# Side-chain replacements in a minibinder against a DUF7508 protein

The target was a DUF7508 domain-containing protein from Nitrososphaerota.

Target sequence: MMADNITWSDWLDYSKEQISKTPQESGVYMMHAAMKILYIGNSDNLRQTILESLNDNCTKDARRFRYSAIINHEEIKTQLLKEYQEKHDGKLPKCMESA

Starting minibinder, 94 residues: GLTKKQFKKLLKYLKKQLKKAKTKEEKIKAILVFAIVVDEDDGDDFYKHQEEILKYVKKKAGINLEDYIDDADSKEKKKEYKEAVEKLKKEILN

The predicted pose of the binder on its target:
Amino acid sequence: MMADNITWSDWLDYSKEQISKTPQESGVYMMHAAMKILYIGNSDNLRQTILESLNDNCTKDARRFRYSAIINHEEIKTQLLKEYQEKHDGKLPKCMESA
Amino acid sequence: GLTKKQFKKLLKYLKKQLKKAKTKEEKIKAILVFAIVVDEDDGDDFYKHQEEILKYVKKKAGINLEDYIDDADSKEKKKEYKEAVEKLKKEILN
């Protein structure tokens, strides 16, 4: 319910240029490629965390990202993951699954 | 994933269905069937064409394809369109 009311940025190109324009604020973010959500995360510093994701073995394959700067980001991430899992038989996004 | 030839057939399917669609519901169906097939394919061809596809769908159907990522990934929509998806897969696989 609370997650339905958050304001997302547009989906942006997953590039160092676009990520560097992301605010250094707390919030939630997500990434996708080919119509598949790869990761849903939260951070105390969106810019720094999303920049670091460019080097992760799985999230480096993302093509698009979006974010929402929000203070209660831990609670919101939990709700976003719950909603994802309800639609996907309890599975997590691809880059959050155990190997 | 799909071969390059199979992906071209998938793009032709999308374009054909959007040209035939008369209602928003028919346009959404065409988009979801396409998106479900793309979601199940981990190939690179969608990524290479992503901006062109997004622009085409917006221009032709007035729809932002990225708004439908969650639906295309859902169990409910995959079940609802299972027959159409299976038929399309058979056609593009030859």
């Amino acid at each position: 319910m609370m997650a339905d009311n958050i304001t997302w940025s547009d989906w942006l190109d997953y590039s160092k240029e676009q990520i560097s324009k992301t605010p250094q604020e707390s919030g939630v973010y997500m990434m996708h490629a080919a119509m598949k959500i790869l990761y849903i995360g939260n951070s105390d510093n969106l810019r720094q965390t999303i920049l670091e994701s460019l080097n992760d073995n799985c999230t480096k394959d993302a093509r698009r990202f979006r974010y929402s700067a929000i203070i209660n980001h831990e609670e919101i991430k939990t709700q976003l993951l719950k909603e994802y899992q309800e639609k996907h038989d309890g599975k997590l996004p691809k880059c959050m699954e155990s190997a | 994933g799909l071969t390059k030839k199979q992906f071209k057939k998938l793009l032709k399917y999308l374009k054909k269905q959007l040209k035939k669609a008369k209602t928003k519901e028919e346009k959404i169906k065409a988009i979801l069937v396409f998106a479900i097939v793309v979601d199940e394919d981990d190939g690179d061809d969608f990524y290479k064409h992503q901006e062109e596809i997004l622009k085409y769908v917006k221009k032709k159907a007035g729809i932002n394809l990225e708004d439908y990522i969650d639906d295309a990934d859902s169990k409910e929509k995959k079940k609802e369109y299972k027959e159409a998806v299976e038929k399309l897969k058979k056609e593009i696989l030859n």

The target's site centred on the A34–M35 loop, flanked by strand residues H32, A33, K36 and I37. Around it lay W11, the strand arginines R63 and R64, and a stretch of helix and loop bearing Y84, K87, H88, D89 and K94. All structures and binding effects were computed, and none was measured. Each round was built on and compared with the best design so far, called the reference.

## Round 1: E51L

With E51L, binding was expected to stay level with the reference, so the replacement was not kept. E51, in binder helix 3, lay near the like-charged target D13. Leucine removed that pairing but found no steady contact of its own.

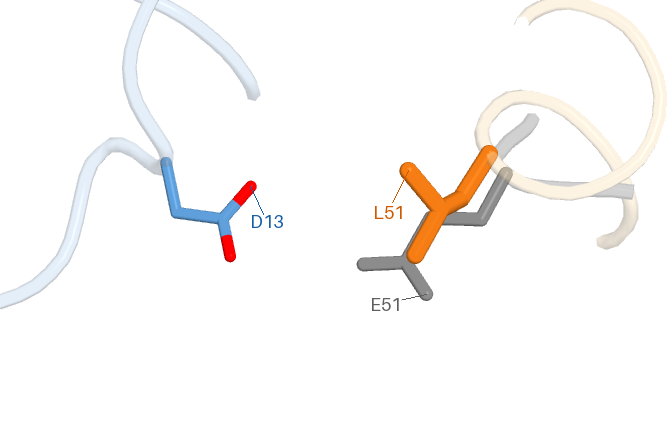
E51L beside target D13, with the old side chain gray, the new one orange and the target blue. Each close-up shows one of several predicted models, with close polar atoms joined by dashes; the text follows the consensus of the predictions, so the two can differ.

## Round 2: E66L

E66L was judged equivalent in predicted binding and was set aside. In binder helix 4, E66 had rested against target W11 and H32, hydrogen-bonded to H32 and formed a salt bridge with R64. Leucine only touched R64, but binder E51 picked up a bridge to that arginine, possibly compensating.

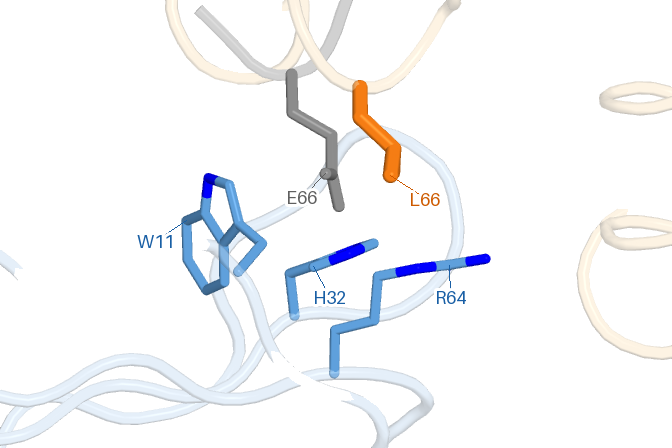
E66L with target W11, H32 and R64.

## Round 3: D73F

D73F was expected to lower affinity sharply and was rejected. D73, in binder helix 4, had lain against target H88 and hydrogen-bonded to it. The variant could not be placed reliably on the target, so a poor fit of the bulky ring remained only an inference.

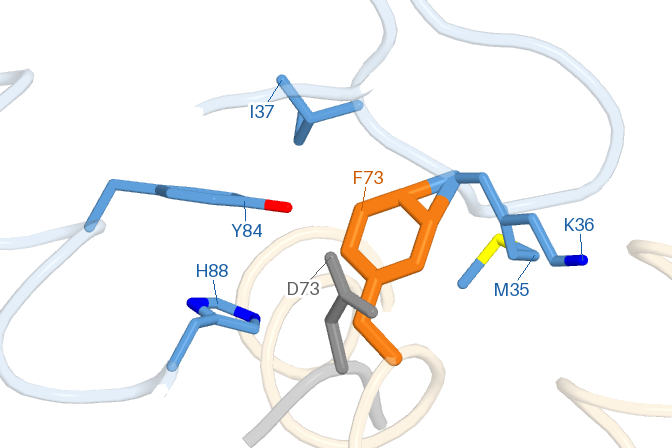
D73F with target M35, K36, I37, Y84 and H88.

## Round 4: I69V

I69V yielded a binder predicted to grip the target more firmly, and it became the reference. Like isoleucine, valine at this helix 4 position nestled against target W11, H32, M35 and I37. A branched side chain one carbon smaller may have fitted more easily, although the unchanged partners did not explain the gain.

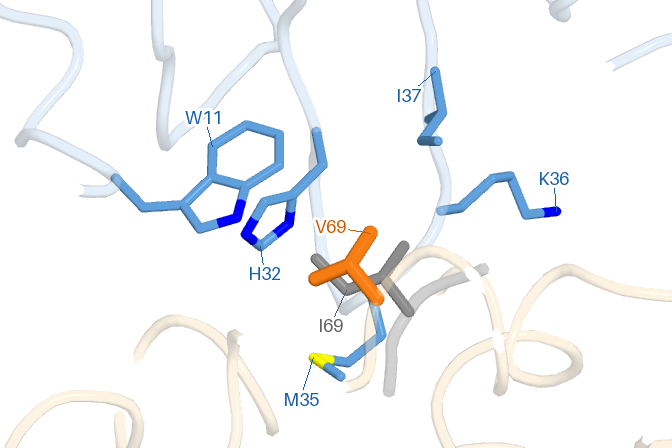
I69V among target W11, H32, M35, K36 and I37.

## Round 5: D73Q

With D73Q, binding was expected to decrease, and aspartate was retained. Glutamine touched target K36 and H88 and preserved the backbone hydrogen bond to H88, but the side-chain bonds to Y84 and H88 disappeared. Binder D42 also lost its salt bridge to target K94. A new bridge from binder D71 to target K87 apparently fell short of compensating.

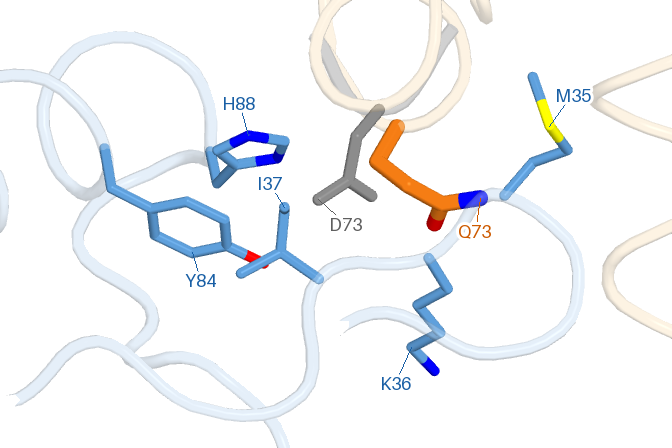
D73Q with target M35, K36, I37, Y84 and H88.

## Round 6: L54V/E66D

Predicted binding of L54V/E66D was judged equivalent, leaving the reference unchanged. Binder L54 had only grazed target R64, whereas valine settled against R63. D66 formed salt bridges with both arginines and still hydrogen-bonded to target H32, but lacked the backbone bond that E66 made to W11.

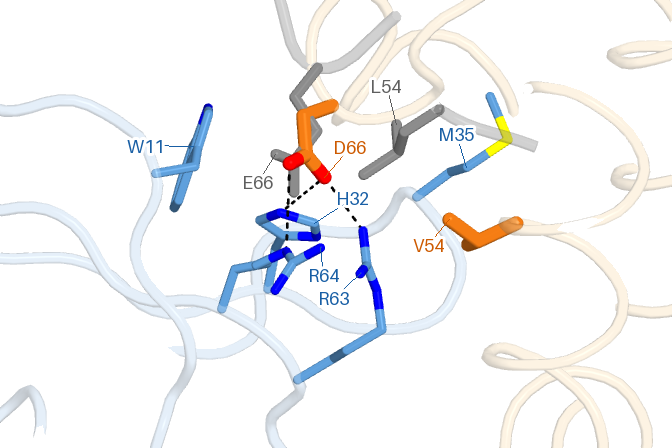
L54V/E66D with target W11, H32, M35, R63 and R64.

## Round 7: E66D

E66D alone was expected to lower affinity and was dropped. The shorter acid kept its bonds to target H32 and R64 but lost the packing against H32 and the backbone bond to W11, while binder V69 parted from target M35. Comparison with the previous round suggested that L54V had offset this cost.

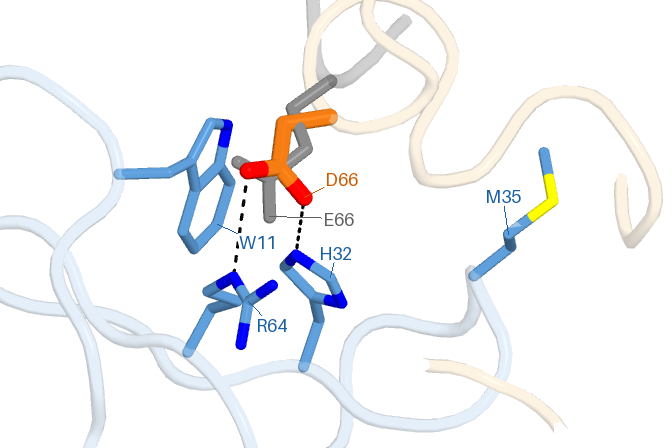
E66D with target W11, H32, M35 and R64.

## Round 8: D42W/V69Q/D73V

D42W/V69Q/D73V gave a binder predicted to hold the target far less firmly, and it was discarded. The replacements removed the acid paired with target K94, put a polar amide at the position facing W11, M35 and I37, and took away the side chain bonded to Y84 and H88. No dependable bound structure emerged, and the effects could not be separated.

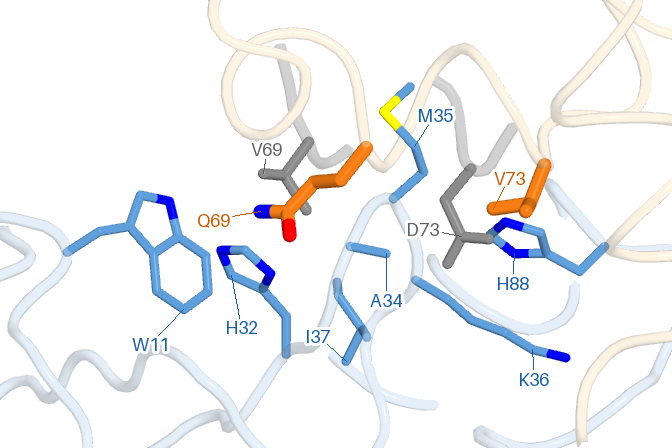
V69Q and D73V with target residues including W11, M35, I37 and H88.

## Round 9: V38W/L65V/V69I

With V38W/L65V/V69I, binding was expected to fall steeply, and the reference stood. V38, in binder helix 2, had touched target A34 and M35, whereas tryptophan found no lasting partner. Binder V65 still reached M35, and I69 met the same residues as valine. Tryptophan may have been too large, but the variant also reversed the favorable I69V.

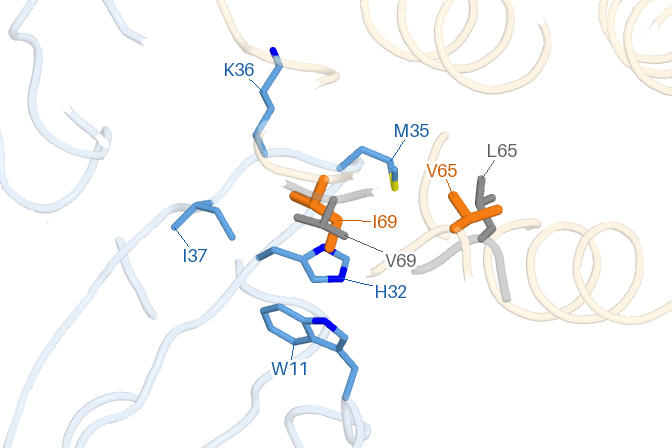
L65V and V69I with target W11, H32, M35, K36 and I37.

## Round 10: Y47N

Y47N was judged better in predicted binding and was carried forward. The tyrosine, in binder helix 3, had leaned on target A33, A34 and R63. Asparagine stayed against R63 and hydrogen-bonded to the A34 backbone, while its own backbone bonded to R63. These directional bonds plausibly suited the site better than the ring, even though binder D42 lost its bridge to target K94.

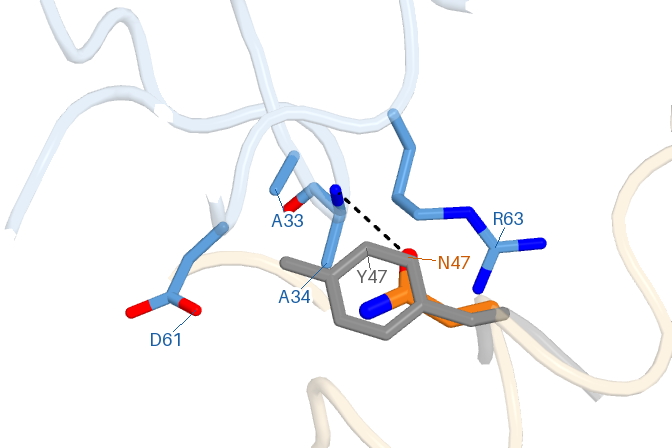
Y47N with target A33, A34, D61 and R63.

## Round 11: D39G/G43D/L54V

D39G/G43D/L54V was expected to raise affinity, and all three replacements entered the reference. In binder helix 2, glycine exchanged the salt bridge from D39 to target K36 for a backbone hydrogen bond, and binder D42 took over the bridge. D43, like the glycine before it, only brushed target A34, and V54 had no steady partner. Binder D44 gained a bridge to target R63, and binder D70 a backbone bond to M35. No single replacement could be credited.

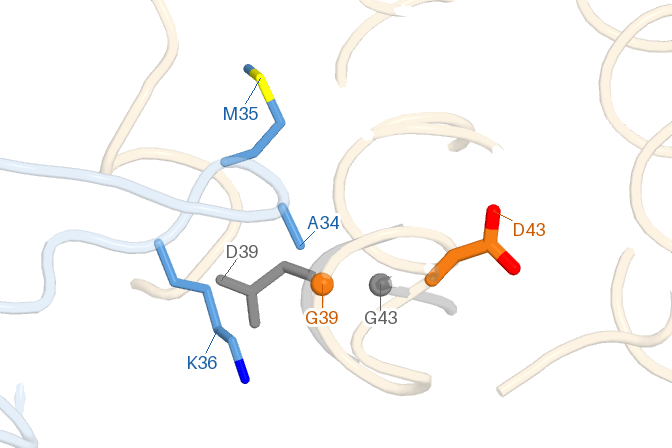
D39G and G43D with target A34, M35 and K36.

## Round 12: E66D

On this reference, E66D yielded a binder predicted to grip less firmly, so glutamate stayed. Aspartate again preserved the bonds to target H32 and R64 but lost the backbone bond to W11. Binder A35 and V38 also lost hold of target M35 and A34, respectively, suggesting that the shorter reach shifted the neighboring packing.

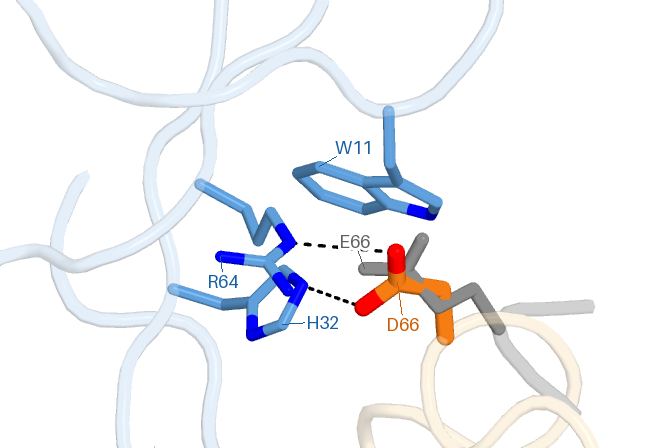
E66D with target W11, H32 and R64.

## Round 13: G39F

With G39F, binding was expected to decrease, and glycine was kept. Phenylalanine retained the backbone bond to target K36 and added packing against A34, M35 and K36. However, binder A35 lost M35 and binder V38 lost A34, so the ring appeared to gain its contacts at its neighbors' expense.

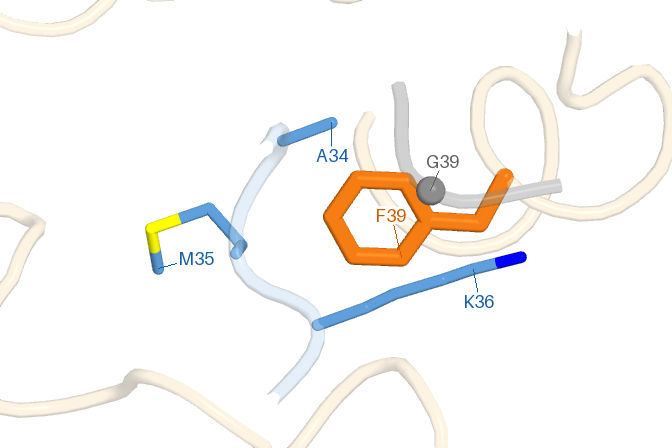
G39F with target A34, M35 and K36.

## Round 14: F46I/V69A

F46I/V69A was judged far worse in predicted binding and was rejected. F46, in binder helix 3, had covered target A34 and M35, where isoleucine made no stable contact. Alanine at binder position 69 reached M35 but no longer W11 or H32. Both replacements thinned the hydrophobic centre, though their shares of the loss were unknown.

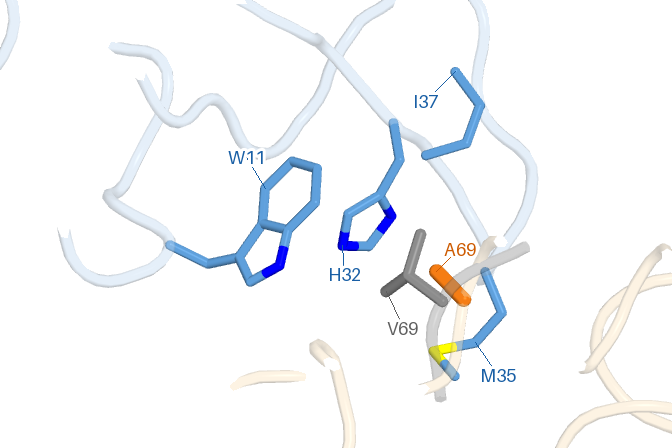
V69A with target W11, H32, M35 and I37.

## Round 15: D41Q

D41Q was expected to leave affinity intact and was not adopted. Neither side chain at this helix 2 position engaged the target steadily, which was consistent with the level outcome despite some shifted contacts elsewhere.

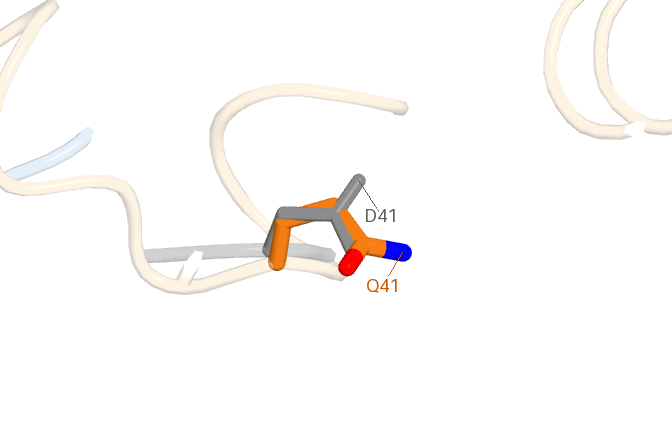
D41Q, with no target residue near enough to be drawn.

## Round 16: E51D/D73Q

E51D/D73Q produced a binder predicted to grip more firmly, and it became the reference. D51 kept a salt bridge to target R64 without lying close to D13, while Q73 touched target K36 but no longer H88. Binder V38 regained target M35, and binder D42 regained K94. Reduced repulsion with the bridge preserved was a plausible reason. However, E51D was not tested alone, and D73Q, unfavorable earlier, now replaced an aspartate that had already lost its hydrogen bonds to the target.

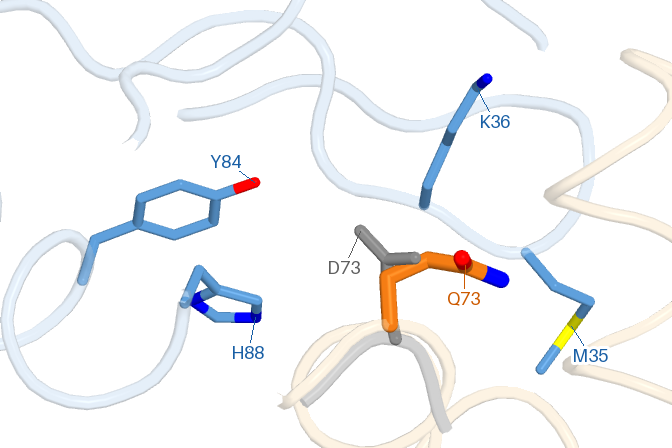
D73Q with target M35, K36, Y84 and H88.

## Round 17: D42Y

With D42Y, binding was expected to weaken, and the reference held. From a binder loop, D42 had bridged target K36 and K94, whereas tyrosine found no steady partner. Binder D43 took up K36, but this apparently did not replace an acid serving both lysines.

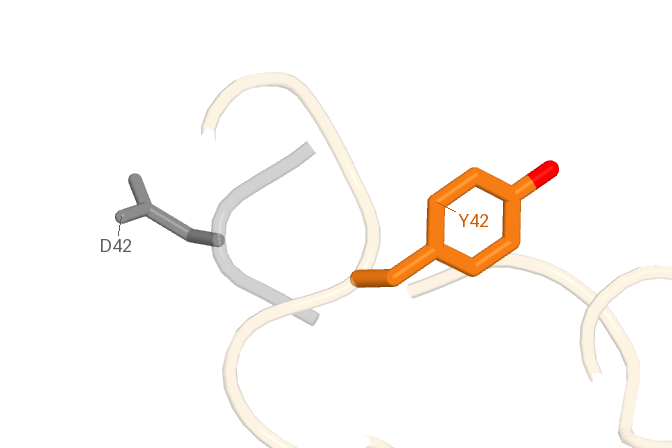
D42Y, with the old binder laid onto the new pose and no target residue near enough to be drawn.

## Round 18: A72T

A72T was judged equivalent in predicted binding and was not retained. The alanine, in binder helix 4, had scarcely reached target M35, whereas threonine pressed against it and hydrogen-bonded to its backbone. Loss of a hydrogen bond from binder D70 to target H88 may have cancelled the benefit.

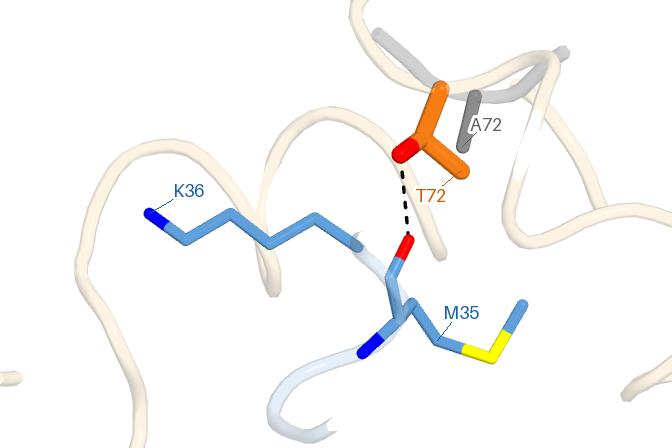
A72T with target M35 and K36.

## Round 19: G39L

G39L was expected to lower affinity greatly and was discarded. Leucine touched target A34 and K36 but forfeited glycine's backbone hydrogen bonds to both, and binder A35 and V38 lost their packing against the target loop. As with phenylalanine, added bulk seemed to obstruct the close approach of helix 2.

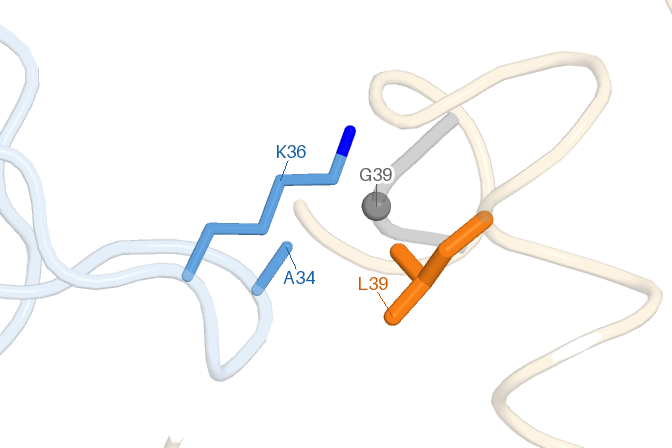
G39L with target A34 and K36.

## The resulting design and the target's preferences

The best design was the round 16 reference, D39G/G43D/Y47N/E51D/L54V/I69V/D73Q. It was predicted to bind far better than the start, and its interface was modelled with confidence.

Final sequence: GLTKKQFKKLLKYLKKQLKKAKTKEEKIKAILVFAIVVGEDDDDDFNKHQDEIVKYVKKKAGINLEDYVDDAQSKEKKKEYKEAVEKLKKEILN

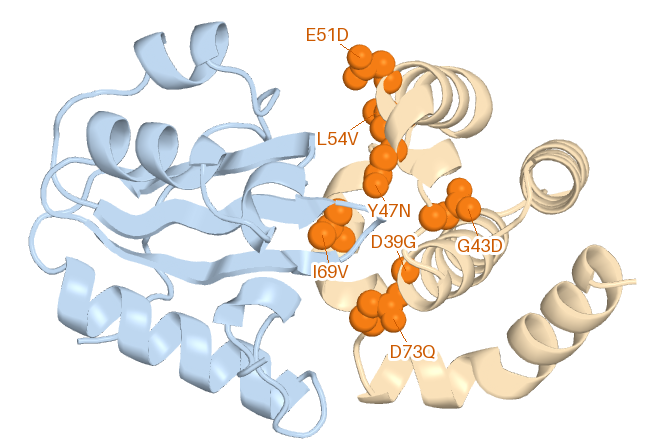
The final complex, with the target pale blue, the binder pale orange and side chains differing from the start as orange spheres.

The predictions favored a close hydrophobic fit around target A34 and M35, supplied by binder A35, V38, F46, L65 and V69. Valine was preferred to isoleucine at position 69. Glycine at 39 and asparagine at 47 complemented this packing with hydrogen bonds to the backbone of the target loop.

Around that centre, the favored binder met basic residues with acids: D42 faced target K36 and K94, D51 and E66 faced R64, and D70 and D71 faced K87. Position 66 tolerated leucine in the starting design but fared worse with aspartate as a lone replacement. Position 73 did best with a polar side chain, aspartate or glutamine depending on the accompanying replacements.

The predictions argued against bulk at binder position 39, the aromatic side chains tried at 42 and 73, and combined replacements that enlarged, trimmed or added polarity to the hydrophobic centre.